# Redesigning an Antibody Against a TetR-like Domain, One Mutation at a Time

The target is a TetR-like C-terminal domain-containing protein from Actinomycetes.

Target sequence: MALPDTGDLESDLRAVLRGTVAALTEPATDRLQRAITAEIQTDLVVADELVYRLLRPQLDATAARITAGVQAGQAGESVNPQLAAELLFGPVFHRWLLRTGPLDDEFADGVLAMVLAGLRPR

Starting antibody, with heavy (HC) and light (LC) variable domains each numbered sequentially from their first residue: VH: EVKLVESGGDLVKPGGSLKLSCAASGFTYNFDEMSWVRQTPDKRLEWVATILGDGSNKYYPDSVKGRFTISRDNAKNTLYLQIDSLKSEDTAIYFCARRDWLPLHEYWGQGTSVTVSS VL: DIVMTQSPATLSVTPGDRVSLSCRASQTVLIFLHWYQQKSHESPRLLIKFASFPESGIPSRFSGSGSGSDFTLSINSVEPEDVGVYYCQNILTVRYTFGGGTKLEIK

Predicted starting complex, target first:
């Protein structure tokens, strides 16, 4: 399994989203990630490959965890796990990149709550 | 504690085969990018294979393409390198390496020794 | 594949010297270049990531510069413990080619 599977989808997704916030707010990581992001904007072919490598493992691991949640009845069968993973991380990267507000656990929890409402079984 | 431990290195004859293993422990999720890198007796480092997190994307230099096969078993947290049609130039210490991108961390094993000799 | 060329092959220095090691890529790698140190009987150790960002725990005497195709690793005051081989690596592509190495030794 890509992420820990404790049997509780919400707890597992909270852990990964809060971990991402912690990583992006660590000063050395923050500086490095911004330098990489700036560099990849200058070459579309390089950008496609590197964005894939920078983000894909976490997105794929999270989508796999959501798929397991669907199989366990913790998320609806019509859920798109890849899109759901993108919705979890999109607001975090947006706030990080553009500095639109505090990037912290409260923000991560708020994003998770909104996404989970969309994942619930019908 | 994060760890990478290689095994399976041996003395083999030209034309033989080996399967190298890399056991990963202490990681919170499956491999992001895993690579095999070898160091030949002259101390040169050569990249020999990369596999991406889902296992579907595999890359090799021309010098080993068709003879080497990288694979992973995410349930066992183990990376493999199947080495076929061994040649004397394949004599090296083979390192397993992992690269996480966020945050960026690199992990290297201690290596396993392969000697191809008649 | 991107060919990484390091020079000089060997660098003999006195402790306290400032030294520079060169790495050139056959095509641009932007800032996507790592520097490694390998001491005798050890695995390679990441020193400088993305051309200029020191890895945690690396002494401040080590620094990296350059972008595109020309890169430099600098040691501003060499210490005896710095003896070893230094490698650059392309990390722009998943085909992670290495330079041939520069051996640093004390006179």
């Amino acid at each position: 399994m890509a992420l820990p599977d404790t049997g509780d989808l919400e707890s597992d997704l909270r852990a990964v989203l809060r971990g991402t916030v912690a990583a992006l707010t660590e000063p050395a990581t923050d500086r490095l990630q911004r330098a990489i992001t700036a560099e990849i904007q200058t070459d579309l072919v390089v950008a496609d490959e590197l964005v894939y490598r920078l983000l894909r493992p976490q997105l794929d691991a999270t989508a796999a965890r959501i798929t397991a949640g669907v199989q366990a009845g913790q998320a609806g069968e019509s859920v798109n796990p890849q899109l759901a993973a993108e919705l979890l991380f999109g607001p975090v990267f947006h706030r990080w990149l553009l500095r639109t507000g505090p990037l912290d656990d409260e923000f991560a929890d708020g994003v998770l709550a909104m996404v989970l409402a969309g994942l619930r079984p019908r | 504690e994060v760890k990478l431990v290689e095994s399976g290195g041996d003395l083999v004859k030209p034309g033989g085969s080996l399967k190298l293993s890399c056991a990963a422990s202490g990681f919170t999720y499956n491999f992001d990018e895993m690579s095999w890198v070898r160091q030949t007796p002259d101390k040169r480092l050569e990249w020999v294979a990369t596999i991406l997190g889902d296992g579907s994307n595999k890359y090799y230099p021309d010098s080993v393409k068709g003879r080497f096969t990288i694979s992973r078993d995410n349930a066992k947290n183990t990376l493999y390198l199947q080495i076929d049609s061994l040649k004397s130039e394949d004599t090296a210490i083979y390192f397993c390496a992992r690269r996480d991108w966020l945050p960026l961390h690199e992990y290297w094993g201690q290596g396993t020794s392969v000697t191809v000799s008649s | 594949d991107i060919v990484m060329t390091q020079s000089p092959a060997t660098l003999s220095v006195t402790p306290g010297d400032r030294v520079s090691l060169s790495c050139r890529a056959s095509q641009t790698v932007l800032i996507f270049l790592h520097w490694y140190q390998q001491k005798s009987h050890e695995s390679p150790r990441l020193l400088i990531k993305f051309a200029s960002f020191p890895e945690s725990g690396i002494p401040s005497r080590f620094s990296g510069s350059g972008s595109g195709s020309d890169f430099t690793l600098s040691i501003n005051s060499v210490e005896p413990e710095d003896v070893g081989v230094y490698y650059c690596q392309n990390i722009l592509t998943v085909r992670y080619t290495f330079g041939g190495g520069t051996k640093l030794e004390i006179k």

Every structure and every binding outcome described here was computed, not measured in a laboratory.

## HC W101Y

HC Trp101 sits in CDR H3, where it touched Arg53 and Leu54 on the target's helices. The mutation to tyrosine kept an aromatic ring but made it smaller and added a hydroxyl.

The variant was predicted to bind about as well as the starting antibody, which remained the current lead. Tyr101 kept Leu54 but lost Arg53. Elsewhere, HC Tyr29 picked up target Pro4 and HC Phe31 picked up target Gln58. Those small gains may have offset the contact lost by the smaller ring.

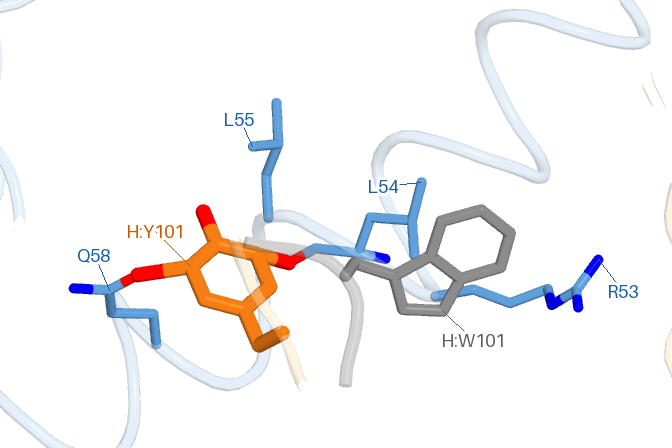
HC W101Y with target residues Arg53, Leu54, Leu55 and Gln58; the old side chain is gray, the new one orange and the target's residues blue. The close-ups each come from a single predicted structure, whose polar contacts are dashed; the description keeps to bonds found in a majority of the models.

## LC L30F

LC Leu30, in CDR L1, made a greasy contact with target Val46. Phenylalanine is also hydrophobic, but larger and aromatic.

No real change in binding was predicted, and the lead stayed as it was. Phe30 rested against target Glu39 instead of Val46. One contact was exchanged for another, which probably explains the even result: the bigger ring found no additional greasy surface.

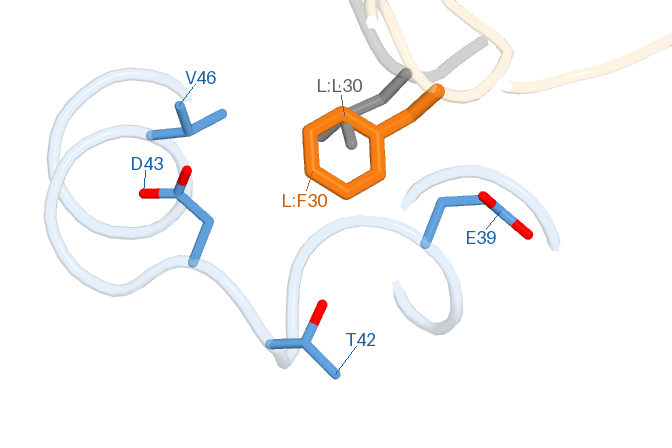
LC L30F with target residues Glu39, Thr42, Asp43 and Val46.

## LC F53S

LC Phe53, in CDR L2, lay across target Arg31, Leu32 and Ala35. Serine replaced its large aromatic ring with a short, polar side chain.

This variant is expected to be a weaker binder than the current lead, so the mutation was dropped. Ser53 reached only Leu32. LC Ile31 gained a contact with target Ile36, while HC Leu102 lost one with target Phe93. The likeliest reason is size and polarity: serine is too small to cover the patch that phenylalanine covered, and less suited to its greasy parts.

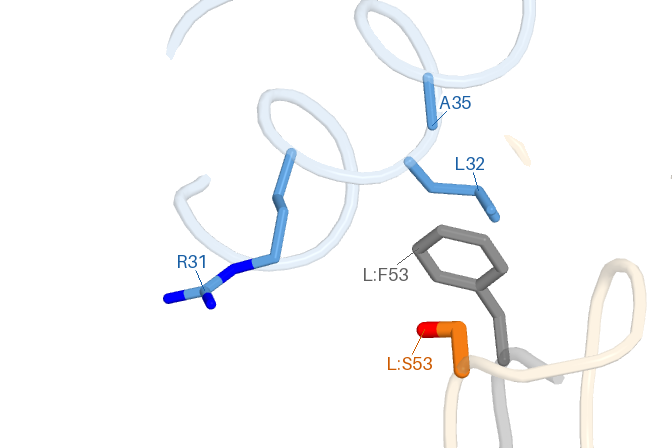
LC F53S with target residues Arg31, Leu32 and Ala35.

## LC V94P

LC Val94, in CDR L3, sat against target Arg53. Proline is similar in size and also nonpolar, but its side chain closes back onto its own backbone.

Here the modelled interface improved, and V94P was carried forward into the new lead. The contacts do not explain why, since Pro94 touched the same arginine that Val94 had. Proline's more restricted backbone may have helped, but nothing in the contacts confirms it.

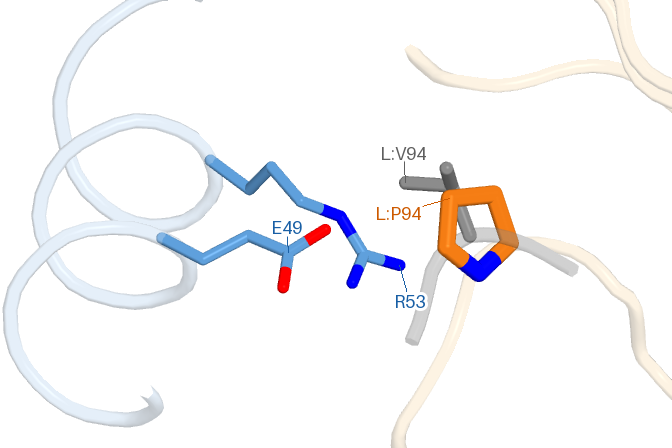
LC V94P with target residues Glu49 and Arg53.

## HC L104F

HC Leu104, in CDR H3, touched target Leu32. Phenylalanine put a larger, aromatic side chain in the same place.

With V94P already in place, the addition was predicted to strengthen binding again, and the lead became LC V94P/HC L104F. Phe104 still met Leu32, with no new partner. A plausible reason is that the wider ring covers more of that greasy leucine than the smaller side chain did.

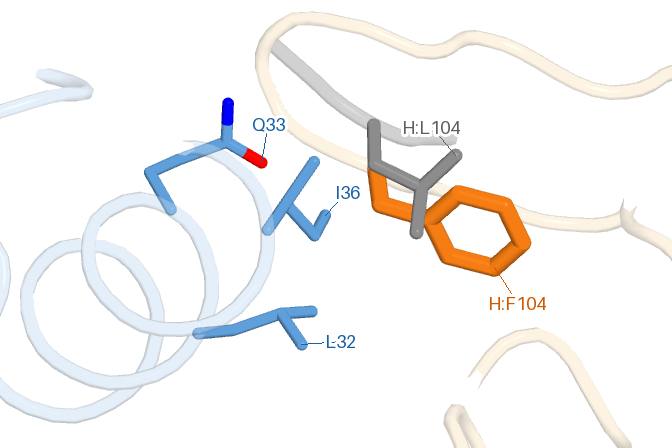
HC L104F with target residues Leu32, Gln33 and Ile36.

## HC F31W

HC Phe31, in CDR H1, touched four target residues: Met1 in the N-terminal loop, and Pro57, Gln58 and Ala61 on a helix. Tryptophan is larger, still aromatic, and carries a polar NH group.

In silico, the variant performed on a par with the lead, which was left unchanged. Trp31 kept all four contacts and added target Leu3. The phenylalanine may already have filled most of this site, leaving the extra bulk little to gain.

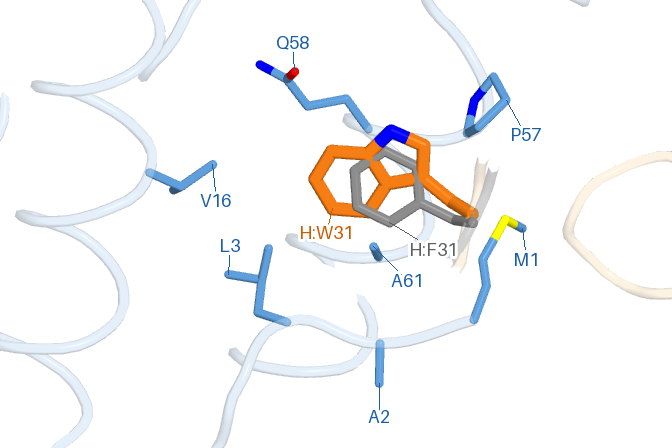
HC F31W with target residues Met1, Ala2, Leu3, Val16, Pro57, Gln58 and Ala61.

## HC Y29L

HC Tyr29, also in CDR H1, lay against Leu3 and Pro4 in the target's N-terminal loop. Leucine removed both the aromatic ring and the hydroxyl while staying hydrophobic.

Predicted binding was essentially level with the lead, which was kept. Leu29 itself made no lasting contact with the target, and the surroundings shifted. HC Phe31 gained target Asp60 and Ala64 but lost Met1, and HC Leu102 gained Leu24. HC Asp54 lost Met1, and LC Leu30 lost Val46. The gains may have balanced the losses, though the contacts alone cannot settle it.

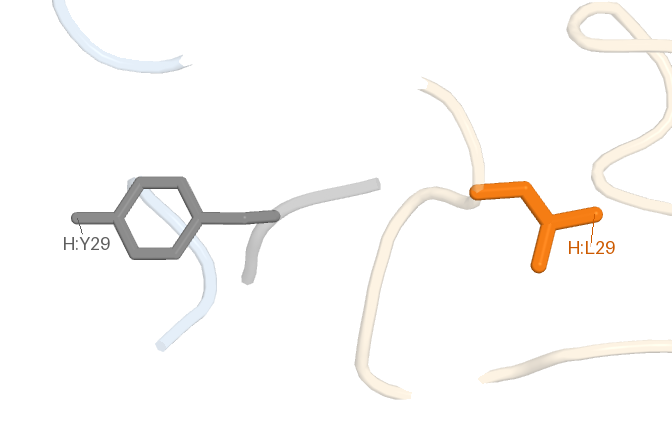
HC Y29L, with the old binder laid onto the new pose; no target residue is close enough to be drawn.

## LC F50L

LC Phe50, in CDR L2, touched target Leu32 and Ile36, two greasy residues on a helix. Leucine kept the hydrophobic character but gave up the ring.

The change was predicted to weaken binding, and it was not kept. Leu50 still reached both Leu32 and Ile36. The backbone of HC Trp101 gained a hydrogen bond to target Gln33, while HC Asp54 lost its contact with Met1. Since the partners were the same, the likelier cause is that the smaller, non-aromatic side chain covers them less fully.

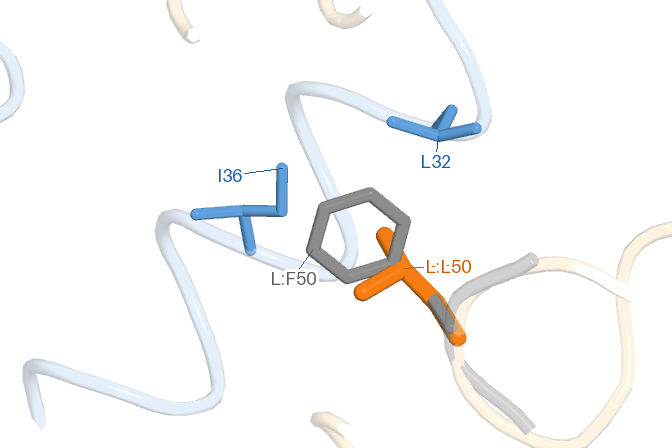
LC F50L with target residues Leu32 and Ile36.

## HC L52P

HC Leu52, in CDR H2, had only a marginal contact with target Tyr52. Proline is smaller and constrains the backbone.

The variant came out level with the current lead, and the mutation was not adopted. Pro52 made no lasting contact with the target, and LC Pro94 no longer touched Arg53. With so little contact at position 52 to begin with, a small effect is unsurprising.

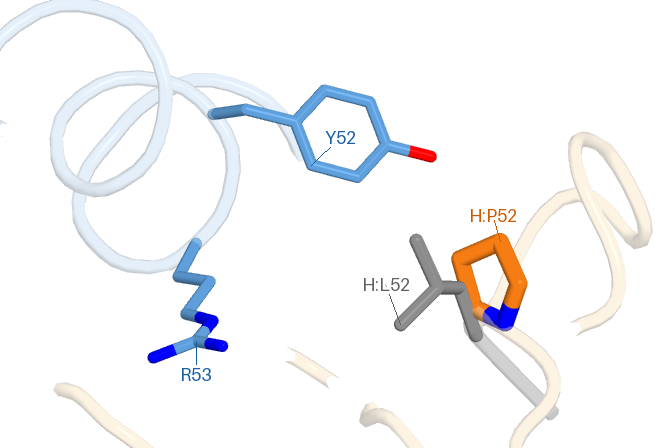
HC L52P with target residues Tyr52 and Arg53.

## LC F53D

This variant returned to LC Phe53 and its contacts with target Arg31, Leu32 and Ala35. Aspartate is small and negatively charged, so it brought a charge opposite to that of Arg31.

It underperformed the lead in silico, and phenylalanine stayed. Asp53 was left with a faint contact with Leu32 and none with Arg31. LC Lys49 also lost Leu32, and HC Asp54 lost Met1, while the backbone of HC Trp101 gained a hydrogen bond to Gln33. As with serine, a small polar side chain probably cannot replace the ring's broad cover, and the opposite charge did not make up for it.

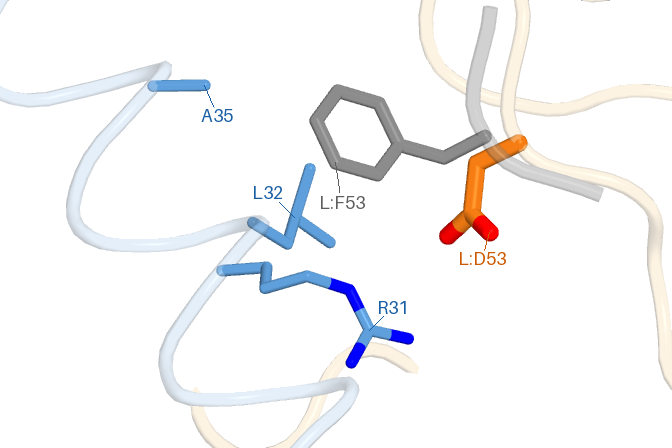
LC F53D with target residues Arg31, Leu32 and Ala35.

## LC I31W

LC Ile31, in CDR L1, touched target Ala35 and Glu39 on a helix. Tryptophan is far larger and aromatic, and it can form hydrogen bonds.

The modelled interface deteriorated sharply, by a large margin, and isoleucine was retained. Yet Trp31 itself gained contacts: it kept Ala35 and Glu39, added Ile36 and formed a hydrogen bond with Glu39. LC Pro94 also gained Glu49. The losses were among other binder residues: LC Leu30 lost Val46, LC Phe53 lost Ala35 and HC Asp54 lost Met1. The extra bulk probably disturbed its neighbours more than its own contacts could repay.

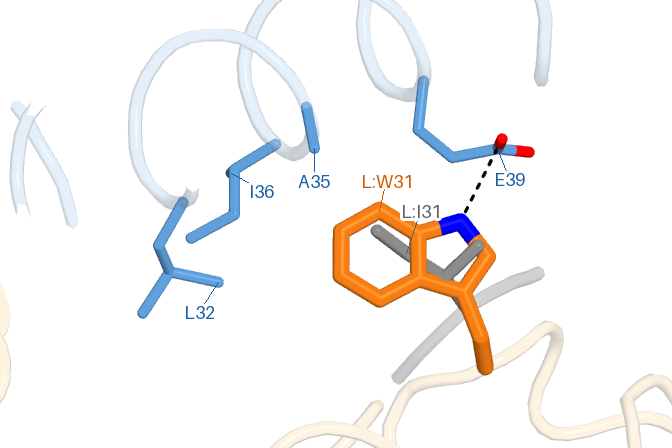
LC I31W with target residues Leu32, Ala35, Ile36 and Glu39.

## HC G53A

HC Gly53, in CDR H2, came only lightly near target Met1. Alanine added a single methyl group.

This variant outperformed the lead in silico, so G53A joined V94P and L104F in the new lead. Ala53 made firm contact with target Met1 and Pro57. Nearby, the side chain of HC Tyr29 gained a hydrogen bond to the backbone of Val16 as well as contact with that residue. HC Phe31 exchanged Met1 for Leu3, and HC Asp54 lost Met1. The small nonpolar group probably helps by meeting two nonpolar target residues, though the shifts around it may contribute too.

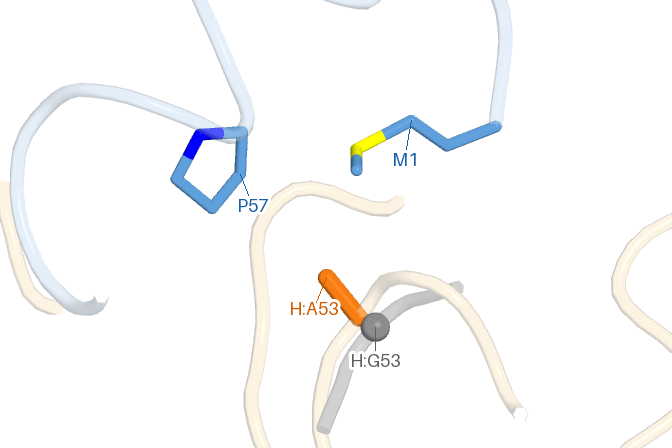
HC G53A with target residues Met1 and Pro57.

## HC F31I

In this lead, HC Phe31 touched target Leu3, Val16, Pro57, Gln58 and Ala61. Isoleucine is hydrophobic too, but smaller and without a ring.

The mutation was predicted to diminish binding and was set aside. Ile31 kept only Pro57 and Gln58. HC Tyr29 lost its hydrogen bond to the backbone of Val16, and HC Pro103 lost target Thr29. The smaller side chain probably leaves part of this surface uncovered, whereas tryptophan, tried earlier at this position, had kept its contacts and held level.

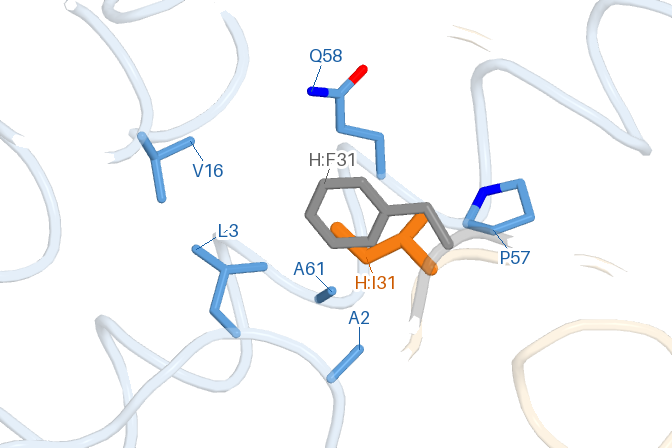
HC F31I with target residues Ala2, Leu3, Val16, Pro57, Gln58 and Ala61.

## HC L102Q

HC Leu102, in CDR H3, touched target Gln33 and Phe93. Glutamine replaced a greasy side chain with a polar, uncharged one.

Predicted binding barely moved, and leucine stayed in the lead. Gln102 gave up both earlier partners for target Leu54, while HC Glu33 gained a packing contact with Arg53. These new contacts may have compensated for the lost ones.

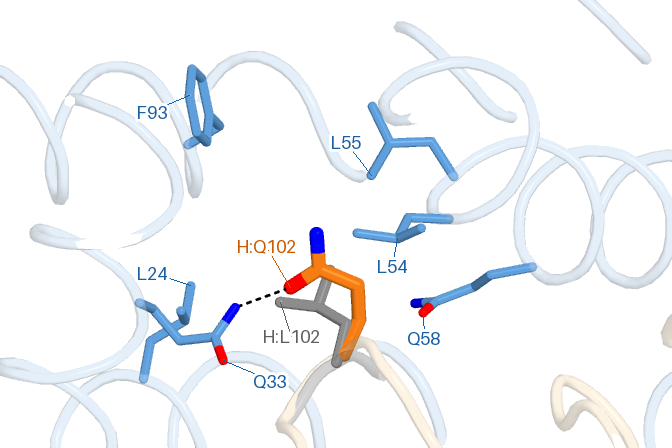
HC L102Q with target residues Leu24, Gln33, Leu54, Leu55, Gln58 and Phe93.

## The overall best design

The best design carried three mutations: LC V94P, HC L104F and HC G53A. It is expected to be a far stronger binder than the starting antibody, and its modelled interface was a confident one.

Final antibody: VH: EVKLVESGGDLVKPGGSLKLSCAASGFTYNFDEMSWVRQTPDKRLEWVATILADGSNKYYPDSVKGRFTISRDNAKNTLYLQIDSLKSEDTAIYFCARRDWLPFHEYWGQGTSVTVSS VL: DIVMTQSPATLSVTPGDRVSLSCRASQTVLIFLHWYQQKSHESPRLLIKFASFPESGIPSRFSGSGSGSDFTLSINSVEPEDVGVYYCQNILTPRYTFGGGTKLEIK

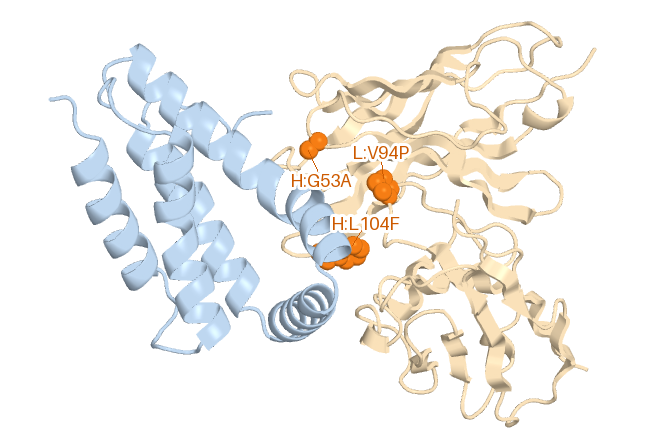
The whole final complex, with the target in pale blue, the binder in pale orange and the side chains that differ from the start as orange spheres.

## What this target wants from a binder

The predictions favor broad, greasy cover over the target helix that carries Leu32, Ala35 and Ile36. LC positions 50 and 53 call for phenylalanine: leucine was worse at 50, and both serine and aspartate were worse at 53. HC 104 also favored phenylalanine over leucine against Leu32.

Around Leu3, Pro57 and Ala61, HC 31 wants a large aromatic. Phenylalanine and tryptophan were about equal there, while isoleucine, tested in a later lead, was worse. HC 53 favored alanine's small nonpolar group over glycine, close to Met1 and Pro57.

Size has its limits. LC 31 suits isoleucine, and tryptophan there was strongly disfavored despite its added contacts. LC 94 favored proline over valine, for reasons the contacts leave open.

Other positions look more forgiving: tyrosine at HC 101, phenylalanine at LC 30, leucine at HC 29, proline at HC 52 and glutamine at HC 102 all changed little. The HC 29 result predates the hydrogen bond to Val16, so it may not hold in the final design.

Target Arg53 is met by a salt bridge from HC Glu33, a hydrogen bond from LC Tyr96 and another from the backbone of LC Leu92. None of these was tested by mutation, but keeping the negative charge and avoiding extra positive charge nearby is sensible chemistry. Above all, the predictions advise against small or polar replacements at LC 53, loss of the aromatic ring at LC 50 or HC 31, and excess bulk at LC 31.